Changing a nanobody at the surface of a DUF1292 protein

A glutamate on one of the target's helices faces opposite charges on the starting nanobody, pairing with an arginine while lying close to an aspartate. The target is a DUF1292 domain-containing protein from Eubacteriales, possibly a single domain of it. All structures and binding outcomes here are computed, and none has been tested experimentally.

Target sequence: MEEYEVIRIPVSDGTEKEFAIMDTFTVEEKHYMAVSLIEEDEIQEGVYLYRYRDAEDGDIVVEQITEPAEYKRVSRAYEAR

Starting nanobody: QVQLVESGGGLVQPGGSLRLSCAASGFTFDILFMGWYRQAPGKQRELVARFYSDGSTDYADSVKGRFTISGDNAKNTVYLQMNSLKPEDTAVYYCNARGYDIETNFLSPDYWGQGTQVTVSS

Co-folded model of the target and the binder:
């Protein structure tokens, strides 16, 4: 049975959206995840790349990748997997 | 709807050259990379070369020094110059691309062309 961990992430329009965590990985000692949007109970094609860290309460704090060089490194690492 | 159109395959003798082209259309976002994979009968599809929008490239070890990938970002087109061809280069060559949206860090799924046959035989 397919089973995904689900996370809610605030997006630019002020709402939160649900995502399935498709992969997690490390680049240069920073943690990243590739997540797919869930709409109407369906996983959408494509992924979004986020940096993340664990919070004390078991939640995940996600951060945008804003630097082009970081984005390039992370996307290349994801592609190699 | 995204389309990748390959051209340039054919039959050549060992030591010969071919140039493959692939043009992308229908993307609603920027293209992150375009590249080439190949698949010989009975083998898994393998990366040959990849051209990123920033101009950087990746090559399989088996083609380094013989193949050169280049691209024209304004035309969403990638080229593969294949020199010093060997019988083991015989395969179907597939164009591949992935797009992205810089504002959201979105990566599209992989898109694939229909493939073009390259045959290296005496």
């Amino acid at each position: 049975m397919e089973e995904y961990e689900v996370i809610r992430i605030p997006v630019s329009d002020g709402t939160e959206k649900e995502f399935a965590i498709m992969d997690t990985f490390t680049v240069e000692e920073k943690h990243y995840m590739a997540v797919s949007l869930i709409e109407e109970d369906e996983i959408q094609e494509g992924v979004y790349l986020y940096r993340y860290r664990d919070a004390e309460d078991g939640d995940i704090v996600v951060e945008q990748i804003t630097e082009p060089a970081e984005y390039k490194r992370v996307s290349r690492a994801y592609e190699a997997r | 709807q995204v389309q990748l159109v390959e051209s340039g395959g054919g039959l050549v003798q060992p030591g010969g050259s071919l140039r493959l082209s692939c043009a992308a259309s229908g993307f609603t976002f920027d293209i992150l990379f375009m590249g080439w994979y190949r698949q010989a009968p009975g083998k898994q599809r393998e990366l040959v070369a990849r051209f990123y929008s920033d101009g950087s490239t990746d090559y399989a070890d088996s083609v380094k020094g013989r193949f050169t990938i280049s691209g024209d970002n304004a035309k969403n087109t990638v080229y593969l110059q294949m020199n010093s061809l060997k019988p083991e280069d015989t395969a179907v060559y597939y164009c591949n691309a992935r797009g992205y949206d810089i504002e959201t860090n979105f990566l599209s799924p992989d898109y694939w062309g229909q493939g073009t046959q390259v045959t290296v035989s005496s």

Numbering runs sequentially along each chain, without an antibody scheme. The glutamate is target E79. The nanobody's CDR2 loop faces target K72 and R76, while CDR3 forms backbone hydrogen bonds with the target strand at V47 and L49. Each mutant changes the nanobody and is compared with the working design, the best so far.

Here L107F, in CDR3, sharply lowers predicted binding. The leucine bonds through its backbone to target V47 and nestles against V47, L49, S75 and Y78. With phenylalanine, no reliable bound structure emerges, perhaps because a rigid ring fits poorly between strand and helix.

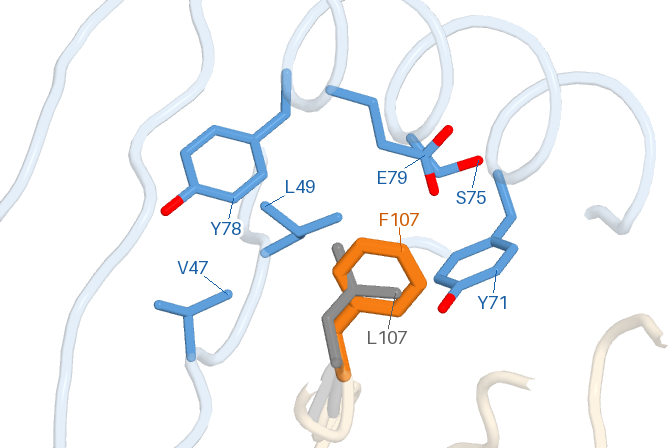
L107F beside target V47, L49, S75 and Y78, with the old side chain gray, the new one orange and target residues blue. Each close-up shows one of several predicted models, with close polar atoms joined by dashes; some don't hold up in repeat predictions, and the text doesn't count them.

The P109Y mutant's computed affinity sinks far below that of the working design. This CDR3 proline rests against target E45, whereas the mutant cannot be placed with confidence. Proline restricts the backbone, so it may help hold the loop's shape.

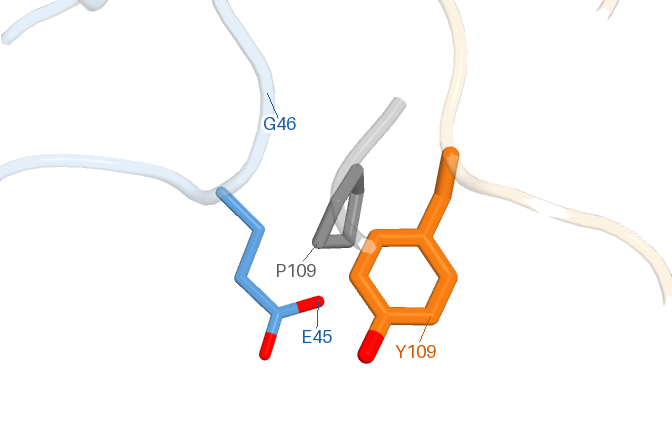
P109Y near target E45 and G46.

The S56G mutant, altered in CDR2, is predicted to bind about as tightly as the working design. Serine hydrogen-bonds to target R76 and glycine only grazes it, which suggests that the bond contributes little.

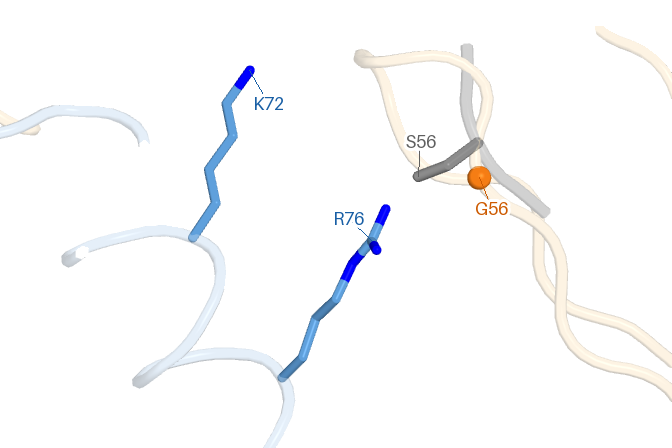
S56G near target K72 and R76.

Checked in silico, R98H looks like a downgrade. The CDR3 arginine lies against target E79 and forms a salt bridge with it. Histidine, shorter and mostly uncharged, keeps the packing but offers a hydrogen bond instead, and binder L107 loses touch with target L49. Giving up the charge pair is a plausible cost.

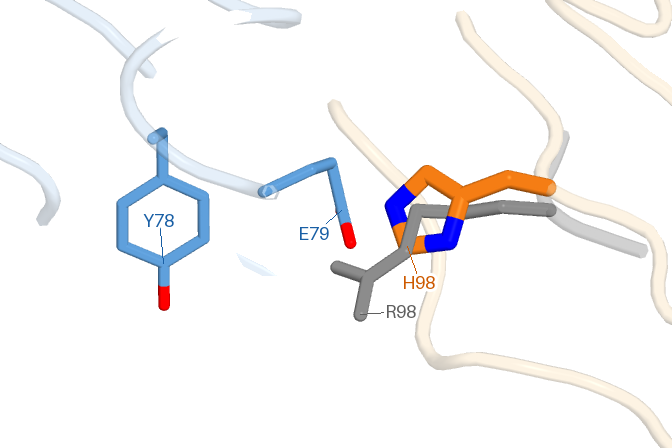
R98H beside target Y78 and E79.

Here S56Y raises predicted binding. Serine's hydrogen bond to target R76 gives way to tyrosine packing against that residue, and binder R50 gains a salt bridge to target E79. Arginine's long side chain offers a surface that a larger neighbor can cover, which may explain the gain. This mutant becomes the working design.

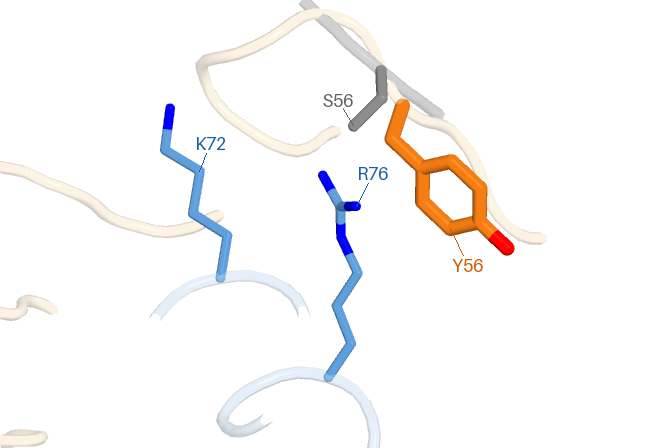
S56Y near target K72 and R76.

With I102Y, modelled affinity falls below that of the working design. The CDR3 isoleucine touches target P68 and Y71, and tyrosine extends this to K72. However, binder N105 loses its hydrogen bond to the backbone of target I65, so the ring may gain its contact by disturbing the loop.

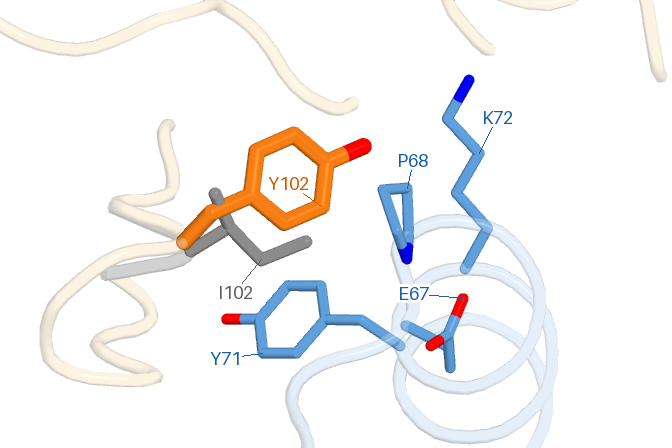
I102Y beside target P68, Y71 and K72.

The Y56I mutant is expected to bind about as well as the working design. Isoleucine leans on target R76 as tyrosine does. Binder Y100 picks up target K72, while binder R50 loses its salt bridge. Neither that bridge nor an aromatic ring at 56 seems essential, and the tyrosine stays.

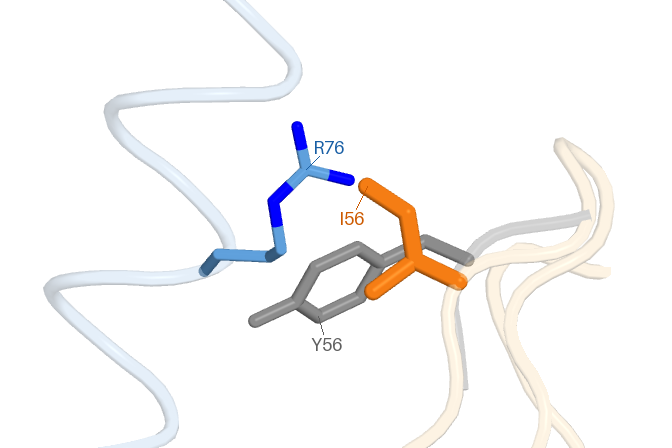
Y56I beside target R76.

In the calculations, L107I comes out as a step down. Isoleucine keeps the backbone bond to target V47 and contact with L49 and S75, but loses leucine's packing on V47 and Y78. Binder N105 gains contact with target L49, and the R50 bridge disappears. Branching next to the backbone probably gives the wrong shape for this space.

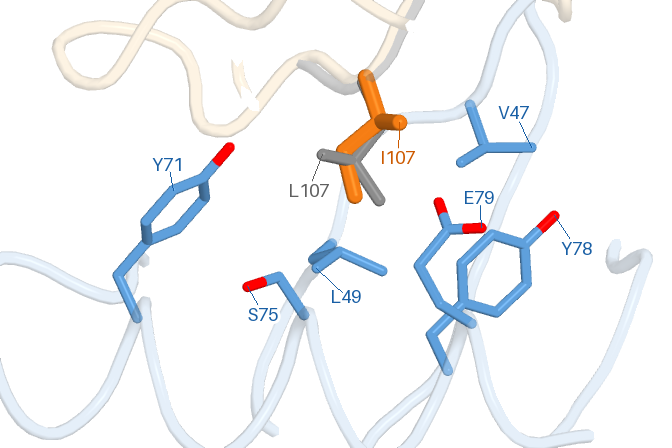
L107I among target V47, L49, S75 and Y78.

Here N105G, in CDR3, strengthens predicted binding. Asparagine packs against target I65 and hydrogen-bonds to its backbone. Glycine gives up both, keeps the backbone bond to target L49 and adds one from its own backbone to target Y71. Binder Y100 also gains target K72, while binder L107 leaves target S75. Removing the side chain may let the loop settle more comfortably. The working design now carries S56Y/N105G.

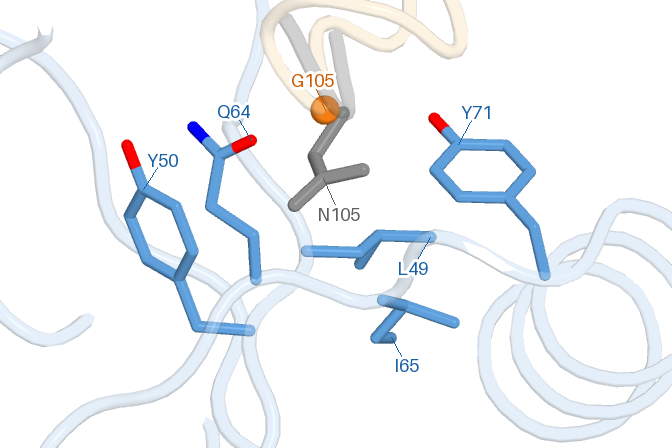
N105G near target L49, I65 and Y71.

On this background, L107F drops computed affinity far below that of the working design. Leucine now packs against target V47 and Y78, and phenylalanine adds L49, S75 and E79 while keeping the backbone bond. Binder I102 gains target P68, and binder Y100 loses target K72. The contacts do not explain so large a loss, though the ring may be a strained fit.

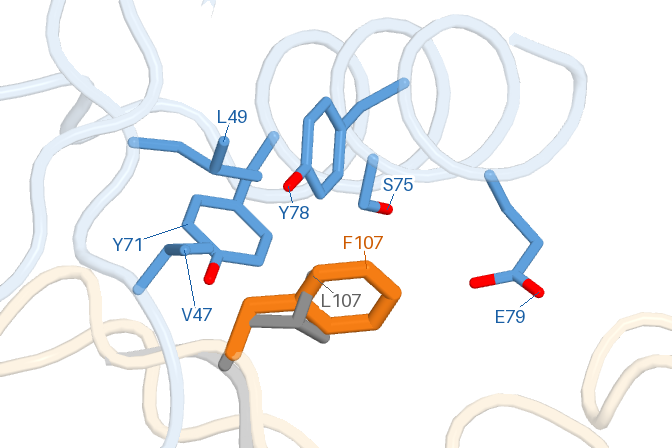
L107F in the S56Y/N105G design, among target V47, L49, S75, Y78 and E79.

The Y52Q mutant is predicted to bind about as tightly as the working design. The CDR2 tyrosine simply rests on target R76. Glutamine packs against target K72 and R76 and hydrogen-bonds to S75, R76 and the K72 backbone, while binder L32 and F33 gain contacts with the same helix. The new bonds may merely replace bonds to water, so tyrosine is retained.

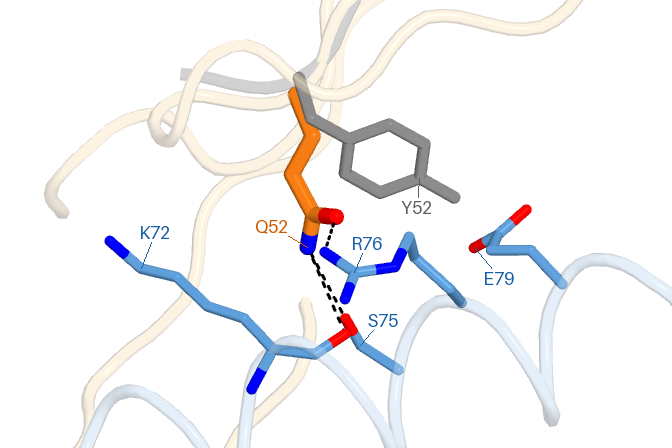
Y52Q beside target K72, S75 and R76.

Modelled on the current working design, P109Y again looks like a severe downgrade. Proline's contact with target E45 vanishes, and tyrosine finds no lasting partner. Binder I102 gains target Q64 and T66, binder F106 gains target V47, and binder F33 loses target E79. These scattered changes fit the idea that proline positions the loop.

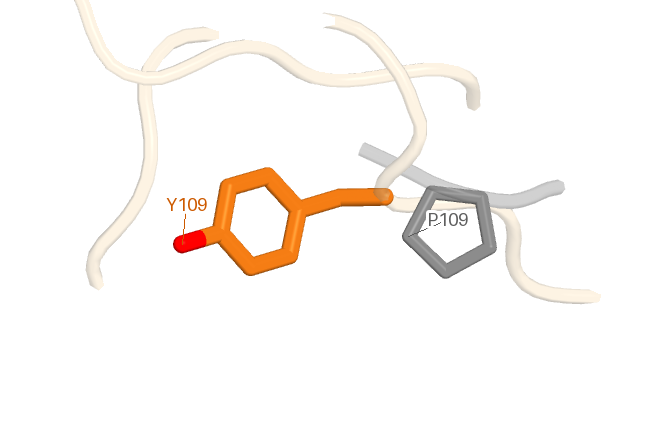
P109Y with the old binder laid onto the new pose, where no target residue is close enough to draw.

Here Y56L keeps predicted binding steady. Leucine covers target R76 as tyrosine and isoleucine do, supporting the view that nonpolar bulk matters more here than exact shape. The working design is unchanged.

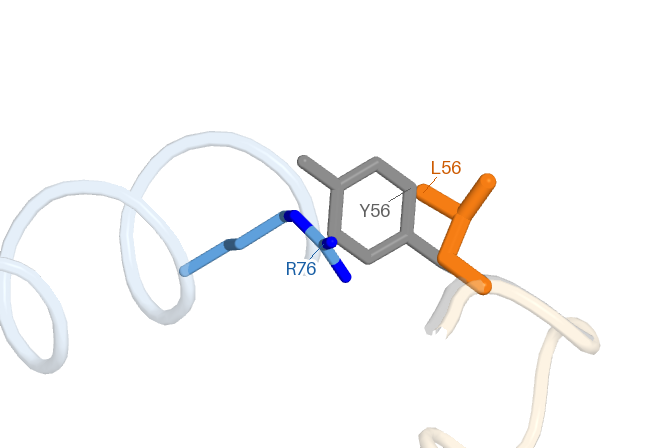
Y56L beside target R76.

The Y52N mutant's computed affinity stays level with that of the working design. Unlike tyrosine, asparagine hardly reaches target R76. Binder Y56 also loses that contact, while binder I102 gains a backbone hydrogen bond to target Q64. Position 52 appears tolerant, and the level result cautions against crediting R76 packing alone for the earlier gain.

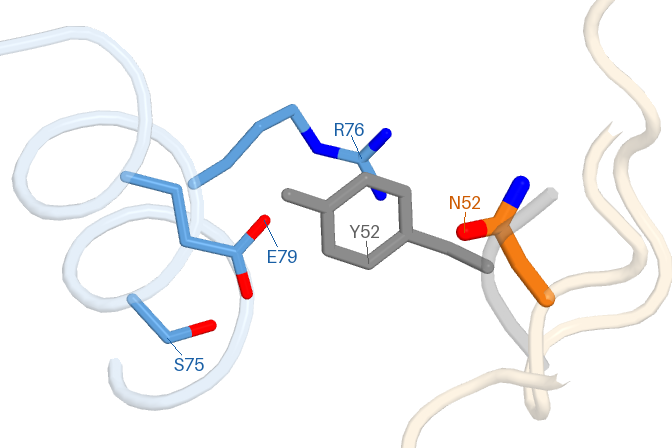
Y52N near target S75, R76 and E79.

The L107R mutant is expected to bind about as well as the working design. Arginine preserves leucine's contacts with target V47 and Y78 and adds packing on L49, hydrogen bonds with Y71 and S75, and a salt bridge to E79. Binder L32 and I102 gain contacts, but binder R98 stops packing on target E79. A flexible chain may fit where a ring struggles, though it brings no net gain and leucine stays.

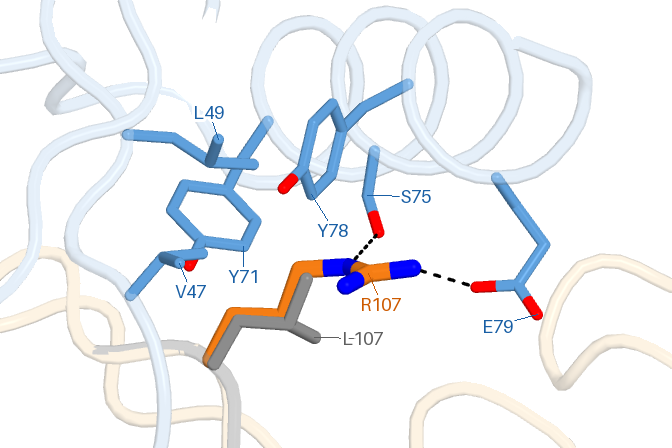
L107R among target V47, L49, Y71, S75, Y78 and E79.

Checked in silico, F106Y looks like a wash. Both CDR3 rings lie against target G46 and Y48, with a backbone hydrogen bond to target Y71. The added hydroxyl bonds to the backbone of target E45, perhaps gaining only what it gives up with water. Phenylalanine is retained.

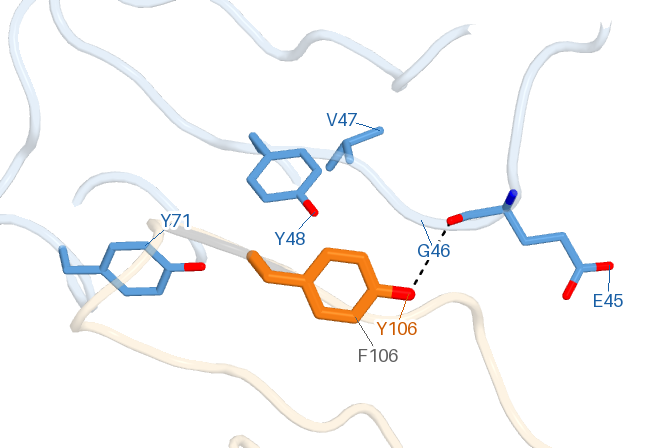
F106Y beside target E45, G46, Y48 and Y71.

The best design overall is S56Y/N105G, which has a confidently modelled interface and is predicted to bind far better than the starting nanobody.

Final nanobody: QVQLVESGGGLVQPGGSLRLSCAASGFTFDILFMGWYRQAPGKQRELVARFYSDGYTDYADSVKGRFTISGDNAKNTVYLQMNSLKPEDTAVYYCNARGYDIETGFLSPDYWGQGTQVTVSS

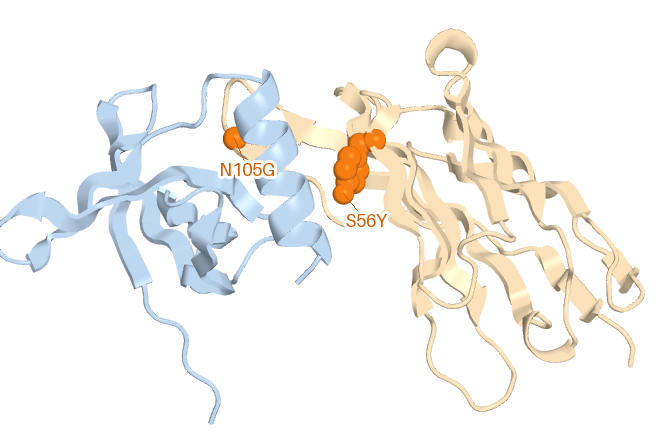
The final complex, with the target pale blue, the binder pale orange and the side chains changed by S56Y/N105G as orange spheres.

For this target, the predictions favor a CDR3 whose backbone pairs with the strand at V47 and L49 and bonds to Y71. On the binder, that means glycine at 105, phenylalanine or tyrosine at 106, leucine or arginine at 107, and proline at 109. Arginine at 98 is preferred to histidine opposite target E79, and isoleucine at 102 is preferred to tyrosine beside target Y71. Facing target R76, position 56 does best with tyrosine, leucine or isoleucine, while 52 accepts tyrosine, glutamine or asparagine. The replacements most strongly disfavored are phenylalanine at 107 and tyrosine at 109, and isoleucine at 107 is also worth avoiding. Extra contacts alone do not ensure better predicted binding, and the shape of the loop appears to matter more.